Nanobody mutants against an ACT domain-containing protein

The target is an ACT domain-containing protein from Abyssisolibacter fermentans.

Target sequence: MQKTIKAQLKNGLDSLVRVTNILRKKEFNIKDISMTSTSNRCCSDLIITIYENEGLGVKQVINQMEKIIDIYEIREVN

Starting nanobody, numbered sequentially along the chain: QVQLVETGGGLVQPGGSLRLSCTASGFTFSEKRMTWYRQAPGKQRELVAVILADGIRTNYTDSVRGRFTISRDNTKNMVYLQMNSLKPEDTAVYYCNVTANESWGQGTQVTVSS

The predicted pose of the binder on its target:
């Protein structure tokens, strides 16, 4: 089953590195990751799609992302 | 069920101070970041300040940086917003919230006028 998470990143690339490093270390099953920045804003749109496994689901991804200060508006979407 | 109760609003003169409080229940407060938002009439709700679970890492929207301070007490399940040097532009209903919660509290009105 696929689940999608959206968020806003400040310091885009640095924040993306922190997110992807955690997802790699925790062995989440990632289908897609995208970051879209605009030249006129300090923030980037982050979209992550995962395949859920037992104990490796959308809730666990959100819990990890909450520990990173420069990530905002973290939410599950369908 | 998440419940959020905001208090501490009121009427103040420009340059004044207020301290807002938020009592939270229905989730593990000590493990979640908390965010203050505000909504002025006719405008979208905007982020004001965020504090991580450790109570140390914080951030602010630019218009309040240096004037507002977010803090929390994990033993009381409370988050606070100390607002100094208030301006008429800070007039809004203030809300606290936790990640992914769609059930907002009533908020607390802050009015800054002479």

All structures and changes in binding described here are computed predictions, not measurements.

1. The first mutant is Lys32Arg/Arg57Thr/Thr99Val/Ala100Tyr. In the starting binder, which serves as the reference, Lys32 hydrogen-bonds to target Asn63 and forms a salt bridge with target Glu66, while Arg57 bonds to the backbone of target Lys67. Thr99 hydrogen-bonds to target Glu66 and packs against it and target Ile74, which Ala100 grazes. Relative to the reference, the swaps are predicted to be neutral for binding. Arg32 keeps only the salt bridge, Thr57 rests on target Ile69, and Val99 on target Glu66. Tyr100 lies against target Lys59 and Ile62 and hydrogen-bonds to target Glu76. Gains and losses may cancel, and the reference stands.

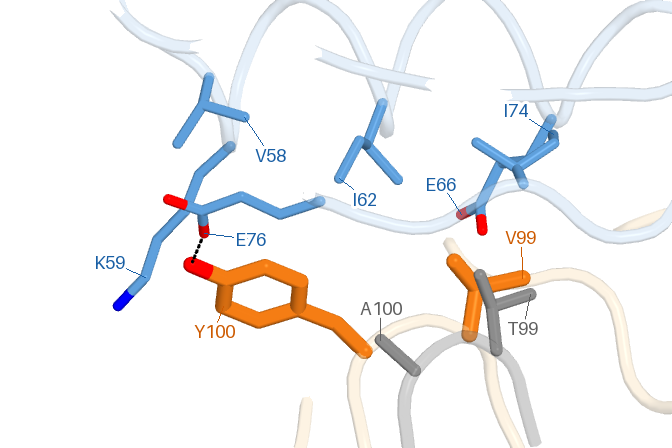
Thr99Val/Ala100Tyr near target Lys59, Ile62, Glu66 and Glu76, with old side chains gray, new ones orange and target residues blue. In every panel, a dashed line is a polar contact in that particular model; the text follows the consensus of the predictions, so the two can differ.

2. Arg33Ser/Arg57Asn/Asn59Val/Ala100Gly alters all three CDR loops. Binder Arg33 hydrogen-bonds to the target backbone at Glu66, Ile68 and Ile71, and Asn59 contacts target Ile69 and hydrogen-bonds to target Tyr72. Arg57 and Ala100 sit as described above. The combination is predicted to strongly disfavor complex formation. No reliable binding geometry emerges. Lost hydrogen bonds are a plausible cause, but no single swap can be blamed.

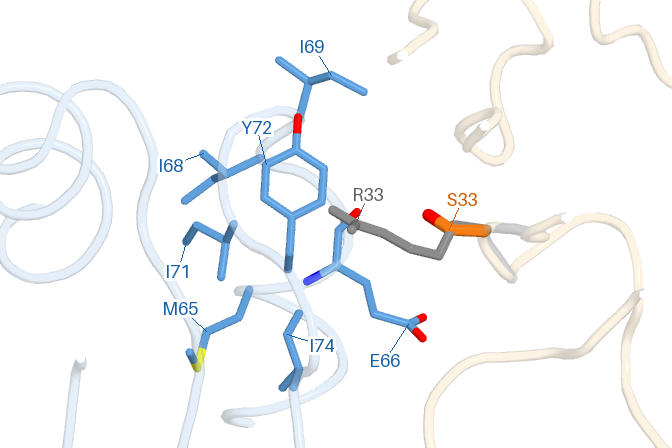
Arg33Ser overlaid on the reference pose, near target Glu66, Ile68 and Ile71.

3. Lys32His replaces the CDR1 lysine that engages target Asn63 and Glu66. With this swap, the binder is expected to hold the target more firmly, and the mutant becomes the reference. His32 hydrogen-bonds to target Glu66 and rests against it. The compact ring may fit there better than a flexible lysine, although the contacts do not show why this outweighs the lost salt bridge and bond to Asn63.

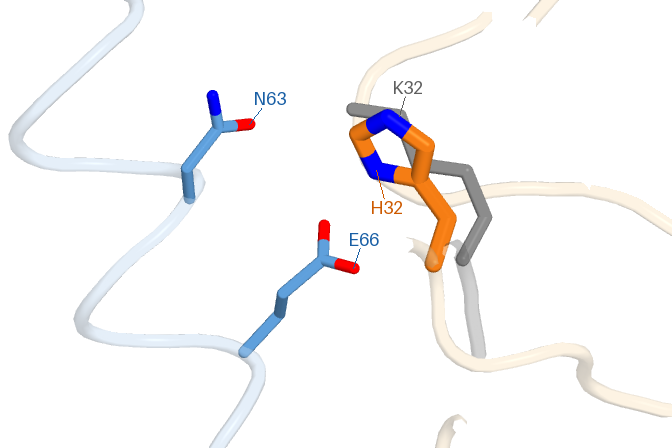
Lys32His beside target Asn63 and Glu66.

4. Asn59Ile changes the CDR2 residue that contacts target Ile69 and hydrogen-bonds to target Tyr72. The swap is computed to be highly unfavorable for binding. The binder can no longer be placed with confidence. Isoleucine cannot supply the side-chain hydrogen bond, and its branched shape may also fit poorly.

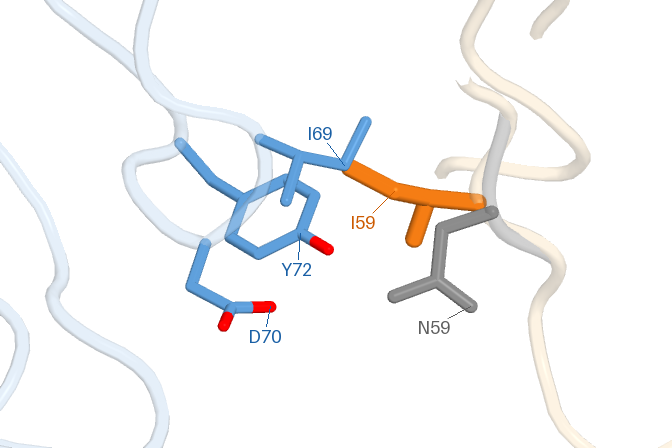
Asn59Ile overlaid on the reference pose, near target Ile69, Asp70 and Tyr72.

5. Leu52Phe puts an aromatic ring in place of the CDR2 leucine lying against target Ile69. Judged against the reference, the predicted effect on binding is a large reduction. The arrangement of the complex becomes uncertain. Since both residues are hydrophobic, size or shape is the likely difficulty.

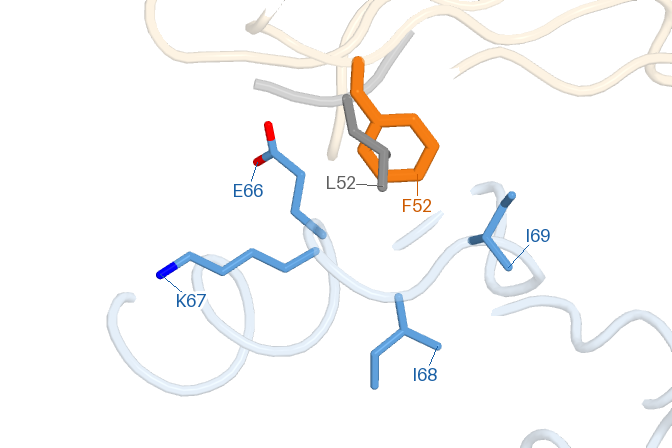
Leu52Phe near target Lys67, Ile68 and Ile69.

6. Arg33Leu replaces the CDR1 arginine that bonds to the target backbone at Glu66, Ile68 and Ile71. It is predicted to make the nanobody a much looser binder. No dependable complex is obtained, probably because leucine cannot replace the guanidinium group as a hydrogen-bond donor to backbone carbonyls.

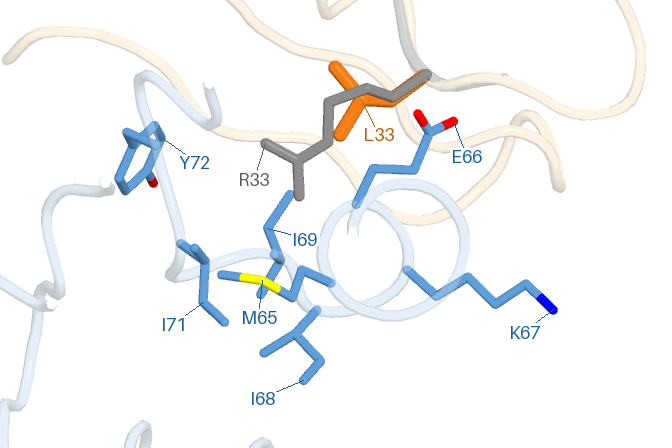
Arg33Leu overlaid on the reference pose, near target Glu66, Ile68 and Ile71.

7. Thr99Val exchanges a hydroxyl for a methyl group in CDR3, where the threonine hydrogen-bonds to target Glu66 and packs against it and target Ile74. The swap is expected to be beneficial for binding and joins His32 in the reference. Val99 gives up the hydrogen bond but contacts target Ile62, Glu66 and Ile74. A nonpolar side chain of similar size probably suits the two isoleucines better.

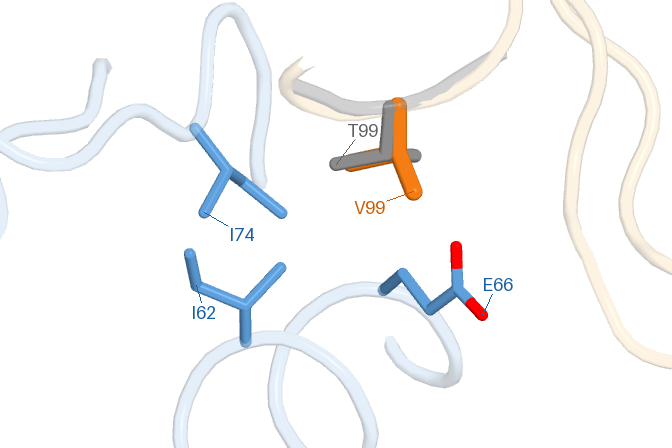
Thr99Val among target Ile62, Glu66 and Ile74.

8. Val50Ile/Arg57Ser/Thr58Ile/Asn59Asp lies wholly in CDR2. Val50 rests on target Tyr72, Arg57 now only brushes target Lys67 and Ile69, and Thr58 grazes that same isoleucine. Asn59 contacts target Ile69 and bonds to target Tyr72. The set is predicted to favor complex formation, and all four swaps enter the reference. Ile50 reaches both target Ile69 and Tyr72. Asp59 retains the asparagine's contacts and adds packing and a salt bridge with target Lys10, while binder Leu52 gains contact with target Lys67. Ser57 and Ile58 remain peripheral. The charge pair and fuller packing are plausible contributors, though neither is isolated here.

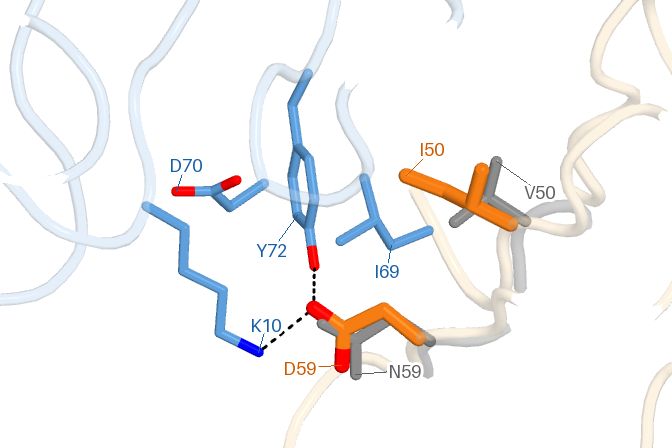
Val50Ile/Asn59Asp near target Lys10, Ile69 and Tyr72.

9. Leu52Glu introduces a negative charge where the leucine lies against target Lys67 and Ile69. With it, the modelled binder holds the target far less firmly. It has no well-defined placement. Despite the nearby lysine, the site seems to need nonpolar packing, and burying a carboxylate against isoleucine would be costly.

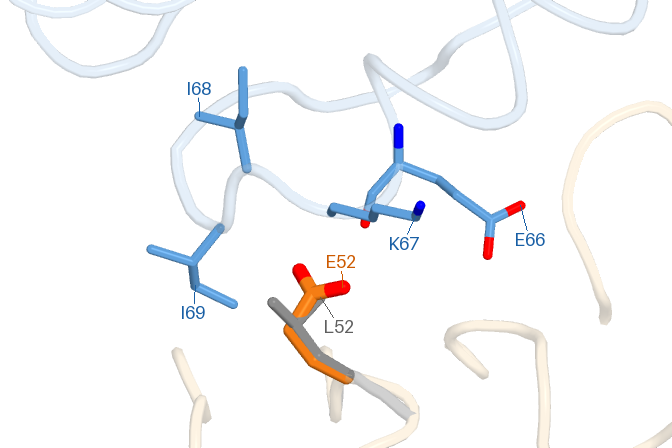
Leu52Glu overlaid on the reference pose, near target Lys67 and Ile69.

10. Arg33Ala shortens to a methyl group the side chain that bonds to the target backbone at Glu66, Ile68 and Ile71. This is predicted to be very unfavorable for binding. No reliable geometry results. Because alanine and leucine fare alike, the arginine's reach and hydrogen bonds probably matter more than bulk alone.

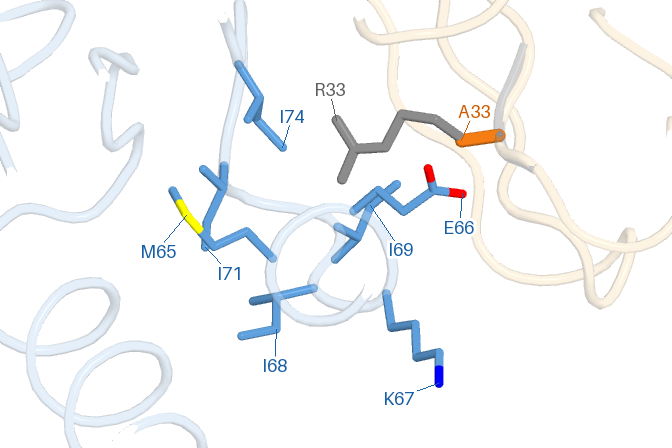
Arg33Ala overlaid on the reference pose, near target Glu66, Ile68 and Ile71.

11. Ala100Trp enlarges a CDR3 residue that, in the current reference, sits against Ile62 on the target helix. The computed effect on binding is a reduction. Trp100 loses that contact and only skims target Glu66, although binder Asp59 gains packing with target Tyr72. The indole may not fit where the methyl does. Tyrosine did reach target Ile62 in mutant 1, among other swaps, so large rings are not necessarily excluded.

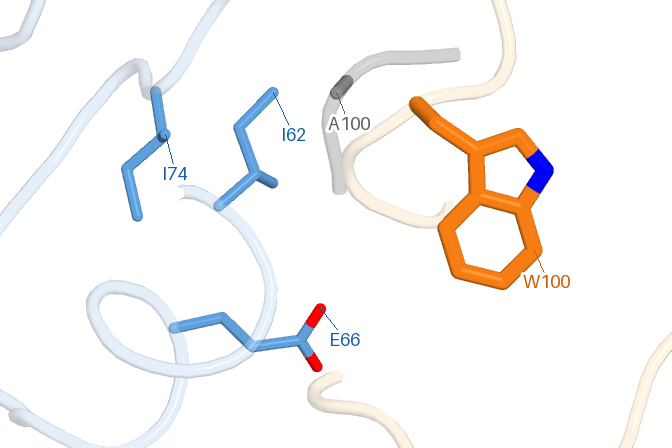
Ala100Trp near target Ile62, Glu66 and Ile74.

12. Glu31Arg/Arg33His/Leu52Arg/Val99Phe spans the three CDRs. Glu31 grazes target Glu66, Arg33 bonds to the target backbone, Leu52 contacts target Lys67 and Ile69, and Val99 contacts target Glu66 and Ile74. The mutant is expected to be a far looser binder than the reference. Its position on the target is unresolved. Earlier single swaps cast suspicion on binder positions 33 and 52, but the four effects cannot be separated.

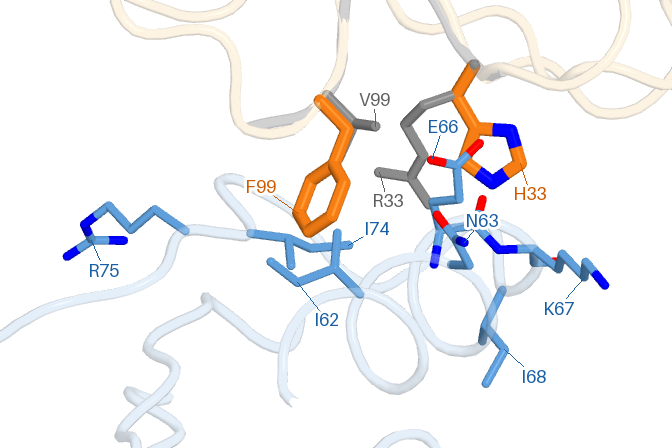
Arg33His/Val99Phe overlaid on the reference pose, near target Ile62, Glu66, Ile68 and Ile74.

13. Ile50Ala trims the CDR2 side chain that spans target Ile69 and Tyr72. Relative to the reference, it is predicted to be strongly detrimental to binding. Ala50 contacts only target Tyr72, and binder Ala100 loses target Ile62. Binder Arg33 gains packing and a backbone bond at target Ile69, and the backbone of binder Tyr60 bonds to target Lys10. These shifts suggest that the binder resettles around a hydrophobic gap for which the new contacts do not compensate.

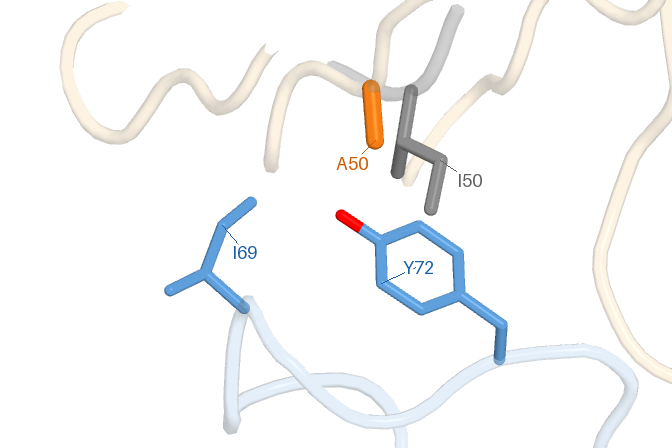
Ile50Ala beside target Ile69 and Tyr72.

14. His32Arg/Leu52Asp/Asp59Glu/Val99Trp changes four interface residues. His32 bonds to target Glu66, Leu52 contacts target Lys67 and Ile69, Asp59 engages target Lys10, Ile69 and Tyr72, and Val99 contacts target Glu66 and Ile74. In the prediction, these swaps greatly disfavor complex formation. No trustworthy complex is found. Asp52 echoes the acidic swap of mutant 9, but any of the three larger side chains could also contribute.

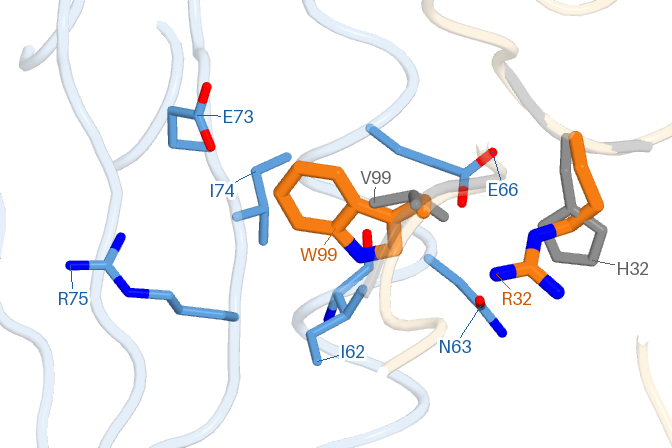
His32Arg/Val99Trp overlaid on the reference pose, near target Ile62, Asn63, Glu66 and Ile74.

15. Ile50Val/Ser57Asn/Ile58Thr/Val99Thr returns three positions to their starting residues. Ile50 contacts target Ile69 and Tyr72, Ser57 and Ile58 brush target Ile69, and Val99 contacts target Glu66 and Ile74. With these swaps, the binder is predicted to hold the target less firmly. Val50 loses target Ile69, Thr99 regains its bond to target Glu66, and Asn57 and Thr58 stay marginal. Reduced nonpolar packing would agree with mutants 7 and 13, though each swap's share is unknown.

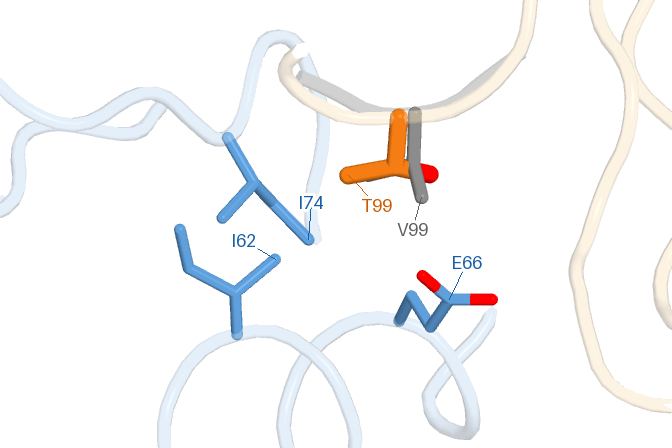
Val99Thr among target Ile62, Glu66 and Ile74.

16. Asp59Phe replaces the aspartate that pairs with target Lys10, contacts target Ile69 and hydrogen-bonds to target Tyr72. The swap is modelled as unfavorable for binding. Phe59 lies against target Ile69 and Tyr72, but this packing apparently does not repay the lost salt bridge and hydrogen bond.

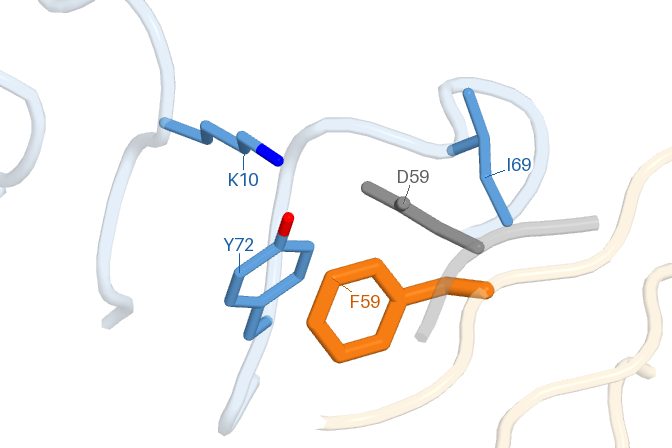
Asp59Phe near target Lys10, Ile69 and Tyr72.

17. Glu31Thr/His32Phe/Asp59Phe/Ala100Leu combines that swap with three others. Glu31 grazes target Glu66, His32 hydrogen-bonds to it, Asp59 engages target Lys10, Ile69 and Tyr72, and Ala100 contacts target Ile62. The expected effect on binding is a large reduction. The binder cannot be reliably positioned. Removing polar contacts in both CDR1 and CDR2 may explain why it fares worse than with Asp59Phe alone, but the cause is not isolated.

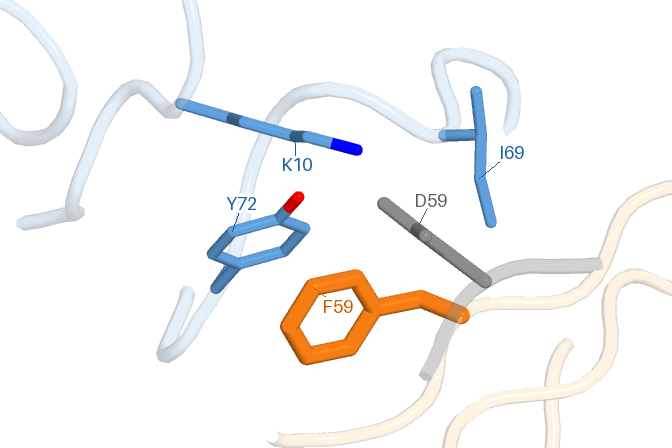
Asp59Phe in mutant 17, near target Lys10, Ile69 and Tyr72.

The best design overall is mutant 8, which carries Lys32His/Val50Ile/Arg57Ser/Thr58Ile/Asn59Asp/Thr99Val. It is predicted to bind far better than the starting nanobody, with a confidently modelled interface.

Final sequence: QVQLVETGGGLVQPGGSLRLSCTASGFTFSEHRMTWYRQAPGKQRELVAIILADGISIDYTDSVRGRFTISRDNTKNMVYLQMNSLKPEDTAVYYCNVVANESWGQGTQVTVSS

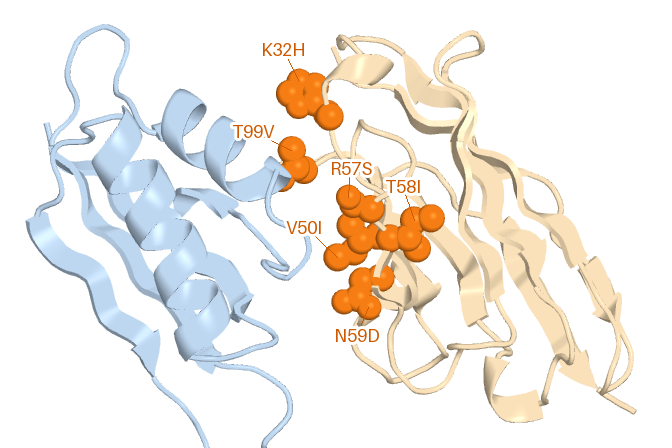
The final complex, with the target pale blue, the binder pale orange and side chains that differ from the start as orange spheres.

Against this target, the predictions favor a few well-placed polar groups alongside closely fitted aliphatic side chains. The polar groups are binder Arg33, bonding to the target backbone at Glu66, Ile68 and Ile71; His32, against target Glu66; and Asp59, reaching target Lys10 and Tyr72. Binder Ile50 and Leu52 cover Ile69 on the target loop, and Ile50 and framework Leu47 meet target Tyr72. In CDR3, Val99 suits target Glu66 and Ile74, and Ala100 suits target Ile62. Binder positions 57 and 58 make little contact. The predictions argue against replacing Arg33, placing a charge or an aromatic ring at binder position 52, shrinking Ile50, making position 59 hydrophobic or putting tryptophan at position 100.